Substitutions in an antibody Fv against a flavodoxin-like protein

The target was a flavodoxin-like domain-containing protein from Methanomicrobiales: MNLTIICASYTGTTYGIAEQIRNACGGEIIEIQSKDLLSRFVAFMARHSPGMNVRDTGSQPDNIDLSESDLVVIGTPVWGGKPVPAIRKALVALTGCRGKRAVIFATCGEKAGTTLQVLEKDLAAKGMIITGQFSLSKKEIEDGTLVAALIAKVQEEADKA

The starting Fv, numbered sequentially along each chain, was: VH: QVQLVQSGAEVKKPGASVKVSCKAFGYTFTNFVIHWVRQAPGQGLEWVGWINPNNGKTNYAQKFQGRVTMTRDTSISTAYMELSRLRSDDTAVYYCARRFVKGIGLGIWGQGTMVTVSS VL: DIQMTQSPSSVSASVGDRVTIACRASESISKYLNWYQQRPGKAPQLLIYAADVLRSGVPSRFSGSGSGTDFTLTINSLQPEDFATYYCQQSSRDPYTFGGGTKLEIK

Structure prediction before any mutation:
Amino acid sequence: MNLTIICASYTGTTYGIAEQIRNACGGEIIEIQSKDLLSRFVAFMARHSPGMNVRDTGSQPDNIDLSESDLVVIGTPVWGGKPVPAIRKALVALTGCRGKRAVIFATCGEKAGTTLQVLEKDLAAKGMIITGQFSLSKKEIEDGTLVAALIAKVQEEADKA
Amino acid sequence: QVQLVQSGAEVKKPGASVKVSCKAFGYTFTNFVIHWVRQAPGQGLEWVGWINPNNGKTNYAQKFQGRVTMTRDTSISTAYMELSRLRSDDTAVYYCARRFVKGIGLGIWGQGTMVTVSS
Amino acid sequence: DIQMTQSPSSVSASVGDRVTIACRASESISKYLNWYQQRPGKAPQLLIYAADVLRSGVPSRFSGSGSGTDFTLTINSLQPEDFATYYCQQSSRDPYTFGGGTKLEIK
Repeated sequence: MNLTIICASYTGTTYGIAEQIRNACGGEIIEIQSKDLLSRFVAFMARHSPGMNVRDTGSQPDNIDLSESDLVVIGTPVWGGKPVPAIRKALVALTGCRGKRAVIFATCGEKAGTTLQVLEKDLAAKGMIITGQFSLSKKEIEDGTLVAALIAKVQEEADKA
Repeated sequence: QVQLVQSGAEVKKPGASVKVSCKAFGYTFTNFVIHWVRQAPGQGLEWVGWINPNNGKTNYAQKFQGRVTMTRDTSISTAYMELSRLRSDDTAVYYCARRFVKGIGLGIWGQGTMVTVSS
Repeated sequence: DIQMTQSPSSVSASVGDRVTIACRASESISKYLNWYQQRPGKAPQLLIYAADVLRSGVPSRFSGSGSGTDFTLTINSLQPEDFATYYCQQSSRDPYTFGGGTKLEIK
């Protein structure tokens, strides 16, 4: 059972959820971050939340080949009601993903906008099957119920392989 | 495939003890808590308790405290529930079940073990 | 202990009907509410967890709703295989407690 977790994260919130999934279900995390988007995010945070740490991984993979993956998880922060552009670019370039099952999630302050719908459309265009989707606001992450439900959905799909 | 396989039916006299086994297949036994739930004939479901196979920690429903003991053998991926000082109202099907994660329901169930306590 | 009150205790319905089963917790359990189906002579099977998340392979005619203390299981367009007993169960804290069950019978 090979689980691949693909996420973008700039404050660490989305990556923290990806780690919880990996700790419970196993698998590998592939983190997506573009230097341009990081620079724009740093500028935004300097204006709106000075002193907050910003996660810098320094790279974005050119391609992700999912041929050896049995189950895929995709996570993104919500920017302007949509997935971060780096995650969308990475999804266009996926290979080996046709017919594979995916669970998707979005992390947001209050509202996810169209983020999950955009991810679903992008992944369906690649021939993937979405078996679960979760919108996780700051309050819902603090409550913990929906994060537990997300992990359970991933484990449920892993039990099928 | 993930499954739990339980030991066979038991018939006991009042005052005796019974030990039911639950063998796990297709997953890492120590990673998931095992719950025990019983069902008297024609009745609903009643929670007995759980065991954490990683460390052997248990939690029992107050009704069973002092009469139930849950153990495991990690070398054979098997959980056990022993109920002592049996009485006729302990007649039930006893299920083991694997919890998905803390706060989530019981996703994988054994087939059940009928325990009959006849006077 | 958290008491789970389930209603009705039984319902008679026809294929194609819509059936609604209610479950009430004695104190708030957030969304830590699960629904099980049990066919005669079989182990219970988890249908829904976290109040409204369908288990894989569960038909979309099943849905769950609620948060806090009041929860509902709905079956739209009842099928012959749906005649079974249904249980709600809270997983907010030990001991896990179940509703009394709802027996769904063919009319």

Every structure and outcome here was computed rather than measured, so any statement about binding is a prediction.

The first variant changed VL lysine 31 to glutamine, and the modelled interface stayed about the same. Both side chains rested against target Thr145 from CDR-L1, which suggests that this contact did not need a positive charge. The starting design remained the parent, meaning the best design so far.

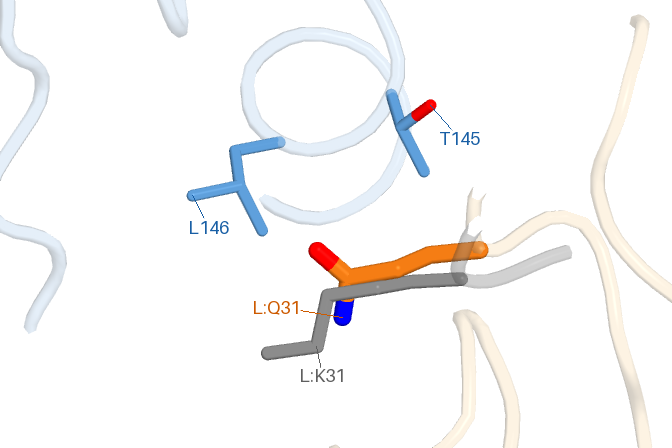
VL lysine 31 to glutamine beside target Thr145 and Leu146, with the old side chain gray, the new one orange and target residues blue. Each close-up shows one of several predicted models, with close polar atoms joined by dashes; the text goes by what most predictions agree on, which may be fewer bonds.

Pairing VH lysine 102 to alanine with VL lysine 31 to arginine made the modelled interface deteriorate sharply. VH Lys102, in CDR-H3, had only grazed target Ala148, and alanine made no lasting contact. VL Arg31 kept target Thr145 and added Leu146. These small changes do not explain so large a loss, and neither substitution can be blamed alone.

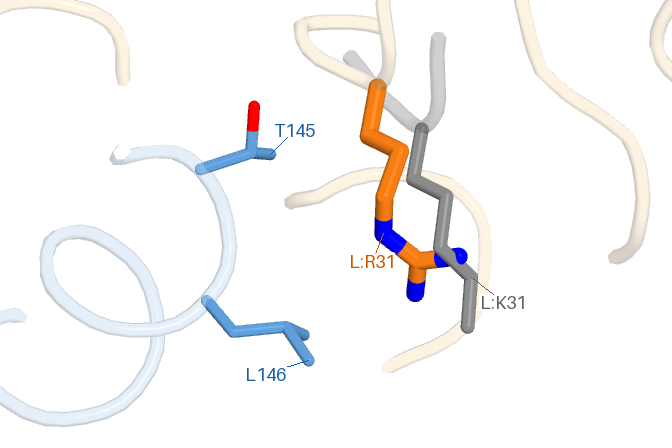
VL lysine 31 to arginine, with target Thr145 and Leu146.

Changing VH arginine 99 to glycine improved the modelled interface. Neither residue held a contact with the target, but the CDR-H3 neighbour, VH Phe100, left target Glu156 and gained Ala24, Cys25 and Ile151. Glycine may have given the loop the room or flexibility to seat the ring on this less polar patch. This variant became the parent.

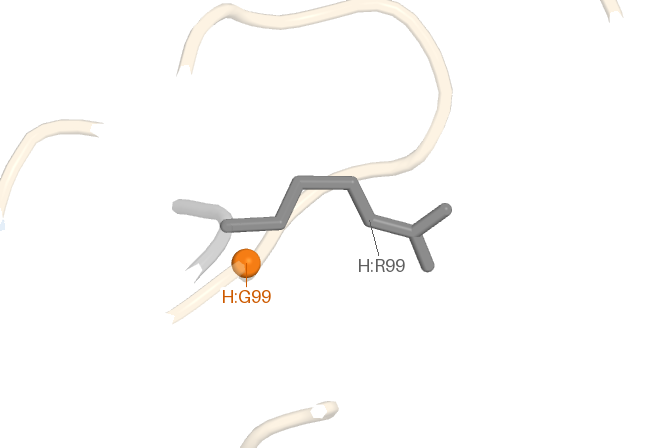
VH arginine 99 to glycine, with no target residue close enough to draw.

With VL tyrosine 49 to glycine, the modelled interface deteriorated severely. This framework tyrosine had lain against target Ala149, Ala152 and Lys153, hydrogen bonding to the Lys153 backbone and to Glu156. Small alanines let a flat ring come close to a helix, and glycine has no side chain to fill that space. The variant could not be placed reliably on the target.

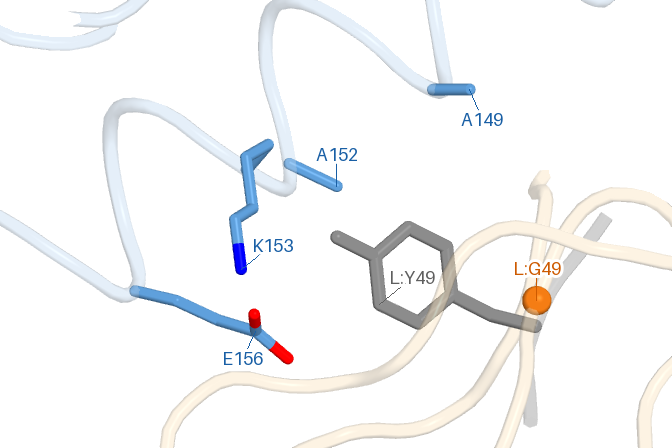
VL tyrosine 49 to glycine, with target Ala149, Ala152, Lys153 and Glu156.

The next variant combined VH phenylalanine 100 to tryptophan with VL tyrosine 49 to glutamine, and the modelled interface deteriorated greatly. In the parent, VH Phe100 touched target Ala24, Cys25, Ile151, Ala152 and Gln155. Tryptophan might have crowded that patch, while glutamine removed the VL ring from the target helix. With no dependable binding geometry and both changes made together, their effects could not be separated.

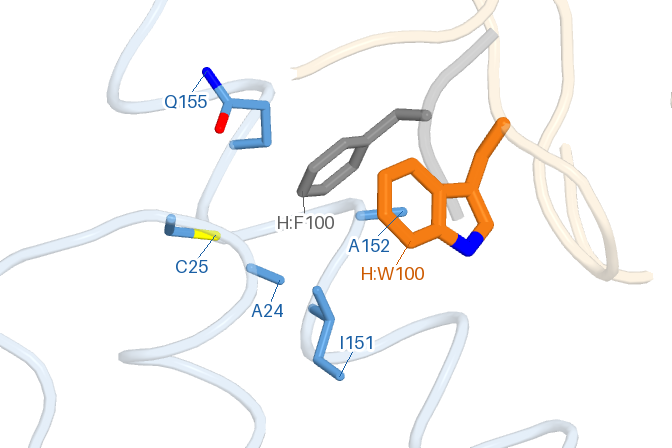
VH phenylalanine 100 to tryptophan, overlaid on the parent's pose, with target Ala24, Cys25, Ile151, Ala152 and Gln155.

VH asparagine 54 to lysine left the modelled interface essentially unchanged. This CDR-H2 position made no persistent target contact with either side chain, so the added charge apparently had no partner. The parent was kept.

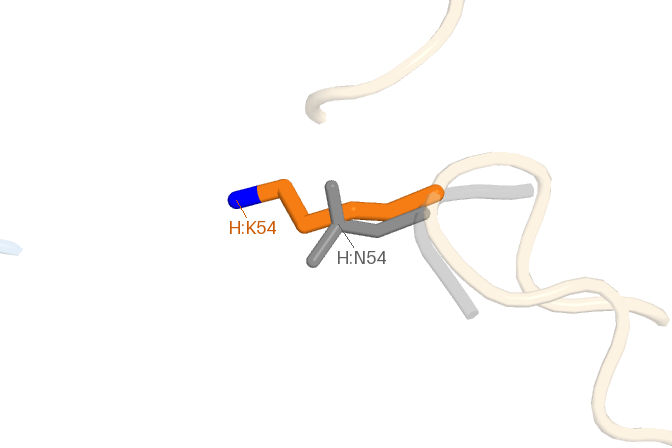
VH asparagine 54 to lysine, with no target residue within drawing range.

After VH phenylalanine 100 was changed to aspartate, the modelled interface deteriorated badly. The ring had covered a largely nonpolar patch around target Ala24, Cys25 and Ile151. Aspartate is shorter, and its charge is costly to remove from water, which probably made it a poor match. Its own contacts were unknown because the predicted placement was uncertain.

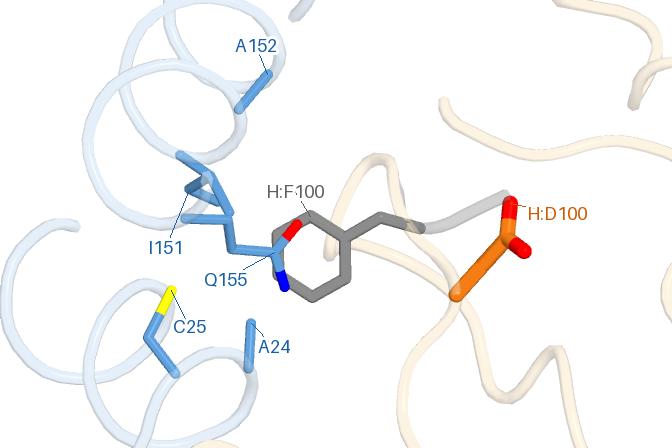
VH phenylalanine 100 to aspartate, with target Ala24, Cys25, Ile151, Ala152 and Gln155.

VL tyrosine 49 to arginine caused a large deterioration of the modelled interface. Arginine could in principle pair with target Glu156, but no trustworthy arrangement of the complex emerged. A flexible, charged chain was probably a poor replacement for a ring lying over target Ala149 and Ala152, particularly beside the positive Lys153.

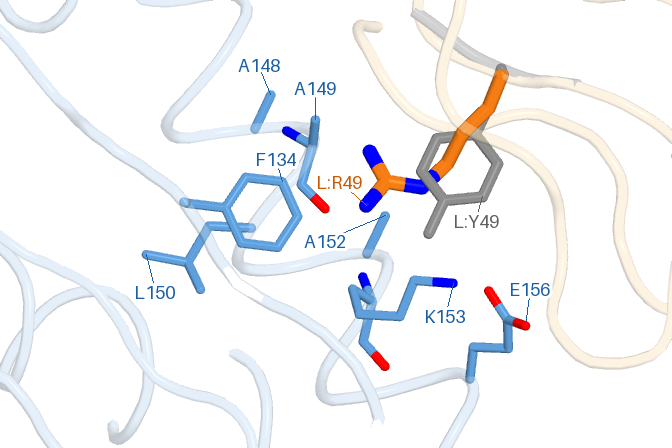
VL tyrosine 49 to arginine, overlaid on the parent's pose, with target residues including Ala149, Ala152, Lys153 and Glu156.

Combining VH valine 33 to threonine with VH asparagine 54 to lysine improved the modelled interface. Neither position engaged the target steadily before or after, yet VL Ser56 gained hydrogen bonds to target Glu156 and Glu157. Since the lysine alone had made little difference on the same parent, the CDR-H1 threonine likely mattered, by itself or together with it. The contacts do not show how the effect reached VL. Both substitutions were carried into the new parent.

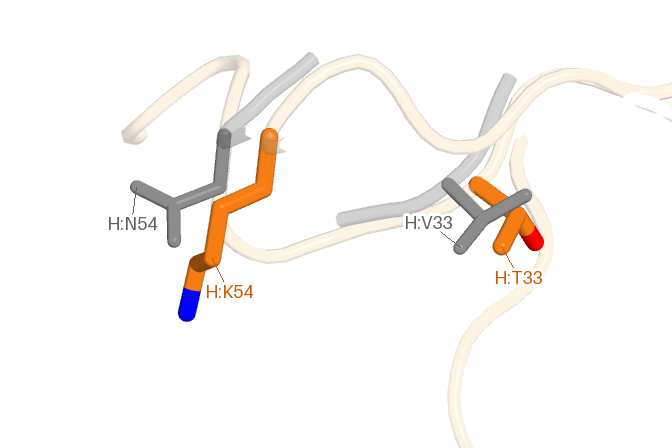
VH valine 33 to threonine and VH asparagine 54 to lysine, with no target residue near enough to show.

When VH asparagine 52 was changed to lysine, the modelled interface held about level. As at nearby VH position 54, neither the amide nor the charged side chain found a stable partner on the target. The substitution was not kept.

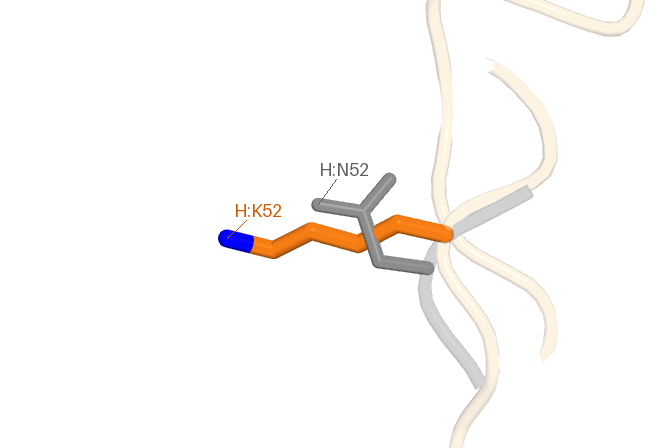
VH asparagine 52 to lysine, with no target residue close enough to appear.

VL tyrosine 49 to glutamate was made together with VL arginine 55 to serine, and the modelled interface deteriorated steeply. Both original residues had touched target Glu156, and the variant had no reliable pose. Besides removing the ring, the pair added a negative charge and took away a positive one near that acidic residue. Repulsion is plausible, though each substitution's share is unknown.

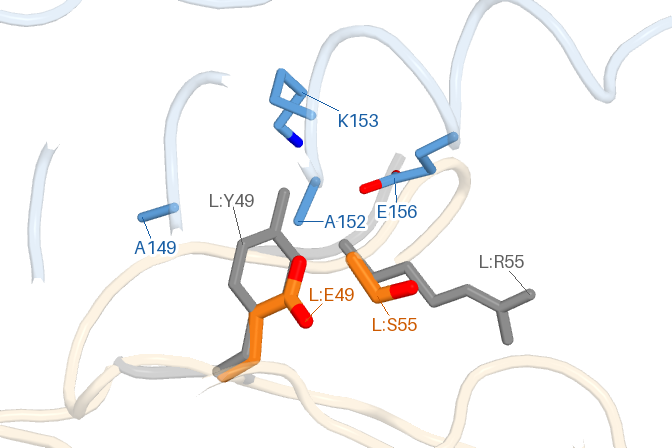
VL tyrosine 49 to glutamate and VL arginine 55 to serine, overlaid on the parent's pose, with target Ala149, Ala152, Lys153 and Glu156.

With VH phenylalanine 100 to leucine, the modelled interface deteriorated. Leucine kept target Ala152 but no longer reached Ala24, Cys25, Ile151 or Gln155, and VL Ser56 lost its recently gained hydrogen bonds. New contacts from VH Val101 to target Ala152 and from VL Ser30 to target Thr145 did not compensate. The loss was milder than with aspartate, suggesting that nonpolar character helped but that spanning the patch took the ring's size and shape.

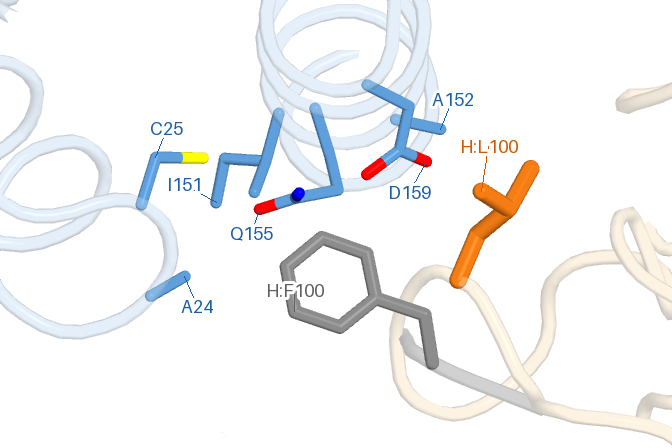
VH phenylalanine 100 to leucine, with target Ala24, Cys25, Ile151, Ala152, Gln155 and Asp159.

In a variant carrying VH lysine 102 to asparagine and VL serine 30 to glycine, the modelled interface deteriorated. The lysine had brushed target Ala148, and the serine Asp143 and Thr145, while neither replacement held a contact. Elsewhere, VH Phe100 lost target Cys25 and VL Ser56 lost a hydrogen bond to target Glu156. Both variants that replaced VH Lys102 fared poorly, hinting at a supporting role, but each included another substitution.

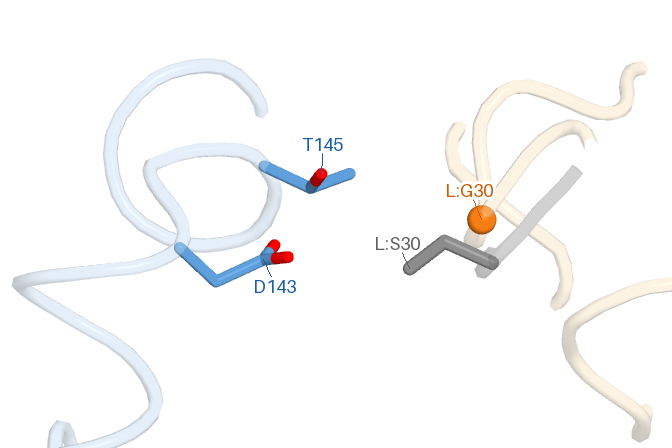
VL serine 30 to glycine, with target Asp143 and Thr145.

Changing VL tyrosine 49 to phenylalanine made the modelled interface deteriorate sharply. The ring still lay on target Ala149 and Ala152, but the packing against Lys153 and the hydrogen bonds to its backbone and to Glu156 disappeared. A new salt bridge from VL Arg55 to target Glu156 did not make up for them. Phenylalanine lacks only tyrosine's hydroxyl, so the position appeared to need a precisely placed hydrogen-bonding group, which also fits the earlier losses there.

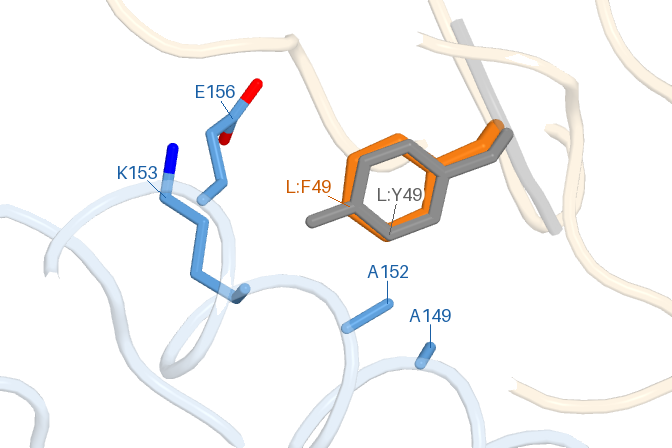
VL tyrosine 49 to phenylalanine, with target Ala149, Ala152, Lys153 and Glu156.

VL arginine 55 to tyrosine and VL serine 56 to tyrosine together led the modelled interface to deteriorate. In CDR-L2, Tyr55 still leaned on target Glu156, and Tyr56 kept the hydrogen bond from its own backbone to that residue. However, the serine's side-chain bonds to target Glu156 and Glu157 were gone, leaving a ring against those residues and Lys160. VL Tyr49 also lost its packing with target Lys153, and VL Val53 with target Phe134. The two rings may have suited this charged surface poorly and displaced their neighbours.

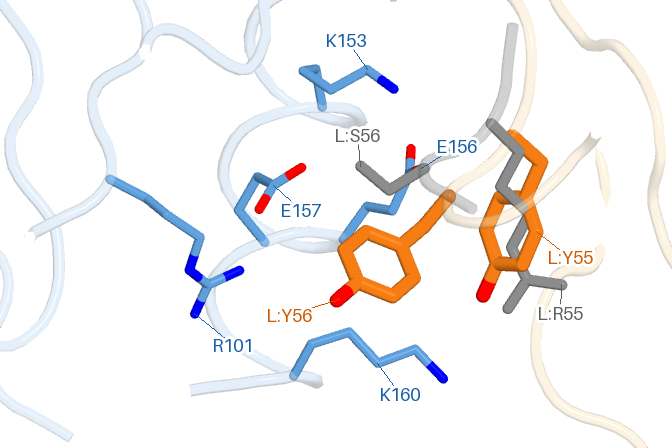
VL arginine 55 to tyrosine and VL serine 56 to tyrosine, with target residues including Lys153, Glu156, Glu157 and Lys160.

With VL tyrosine 32 to arginine, the modelled interface improved. The CDR-L1 tyrosine had touched and hydrogen bonded to target Thr145. Arginine preserved both interactions and added a salt bridge to target Asp143 and a hydrogen bond to its backbone. Its long chain and positive tip, rich in hydrogen-bond donors, probably suited this acidic spot. Although VH Phe100 lost contact with target Ala152, the variant became the parent.

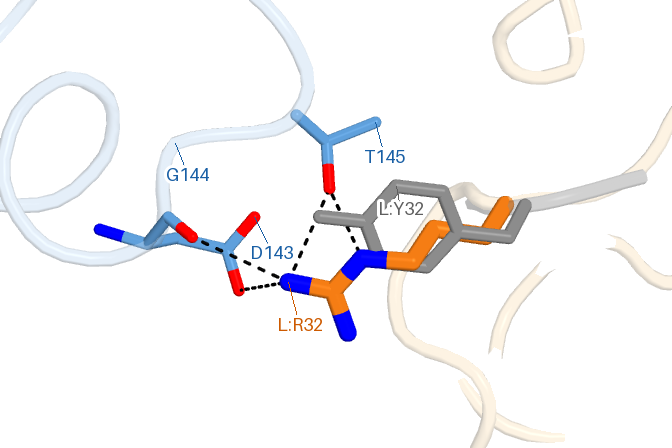
VL tyrosine 32 to arginine, with target Asp143, Gly144 and Thr145.

When VH isoleucine 104 to methionine was paired with VL leucine 54 to glutamate, the modelled interface deteriorated greatly. Methionine kept the contacts with target Ala148, Ala149 and Ala152, and the VL Glu54 backbone still bonded to target Lys153. VH Phe100, however, left target Ala24, Cys25 and Ile151 for Ala152 and Glu156, its partners in the starting design. That shift may account for the loss, but it cannot be assigned to either substitution.

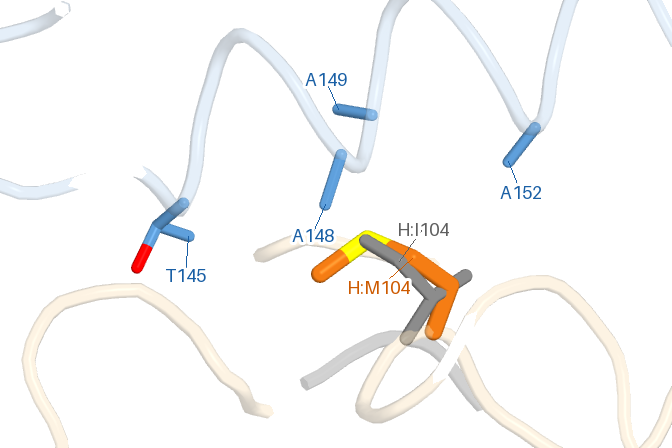
VH isoleucine 104 to methionine, with target Thr145, Ala148, Ala149 and Ala152.

The best design carried VH valine 33 to threonine, VH asparagine 54 to lysine, VH arginine 99 to glycine and VL tyrosine 32 to arginine. Its modelled interface was greatly improved over the start and was predicted with confidence.

Its sequence was: VH: QVQLVQSGAEVKKPGASVKVSCKAFGYTFTNFTIHWVRQAPGQGLEWVGWINPKNGKTNYAQKFQGRVTMTRDTSISTAYMELSRLRSDDTAVYYCARGFVKGIGLGIWGQGTMVTVSS VL: DIQMTQSPSSVSASVGDRVTIACRASESISKRLNWYQQRPGKAPQLLIYAADVLRSGVPSRFSGSGSGTDFTLTINSLQPEDFATYYCQQSSRDPYTFGGGTKLEIK

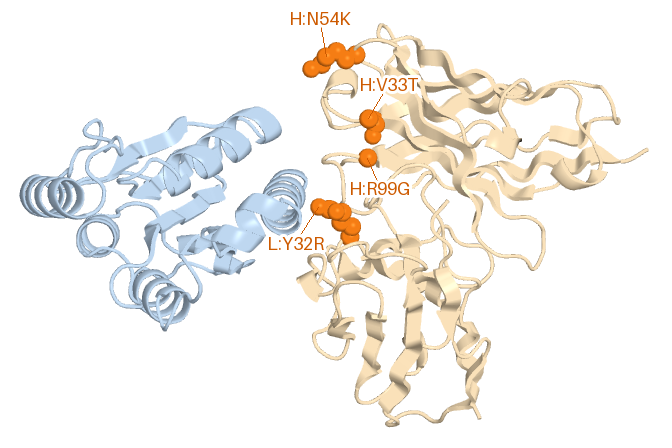
The whole final complex, with the target pale blue, the binder pale orange and side chains that differ from the start as orange spheres.

Against this target, the predictions favored two aromatic anchors. VL position 49 needed tyrosine, with its ring over target Ala149 and Ala152 and its hydroxyl available to Glu156 and the Lys153 backbone. VH position 100 did best as phenylalanine seated against target Ala24, Cys25 and Ile151, helped by glycine at VH position 99. Alongside these, nonpolar VH Val101 and Ile104 covered the target's alanine-rich helix face.

Around that core, the predictions favored polar partners for the target's acidic residues: VL Arg32 for Asp143 and the small hydroxyl of VL Ser56 for Glu156 and Glu157. VH Arg98 paired with target Asp159, though it was never varied. They disfavored replacing VL Tyr49 even with phenylalanine, putting a smaller or acidic residue at VH position 100, placing tyrosines at both VL positions 55 and 56, and making changes elsewhere that drew VH Phe100 off its nonpolar patch.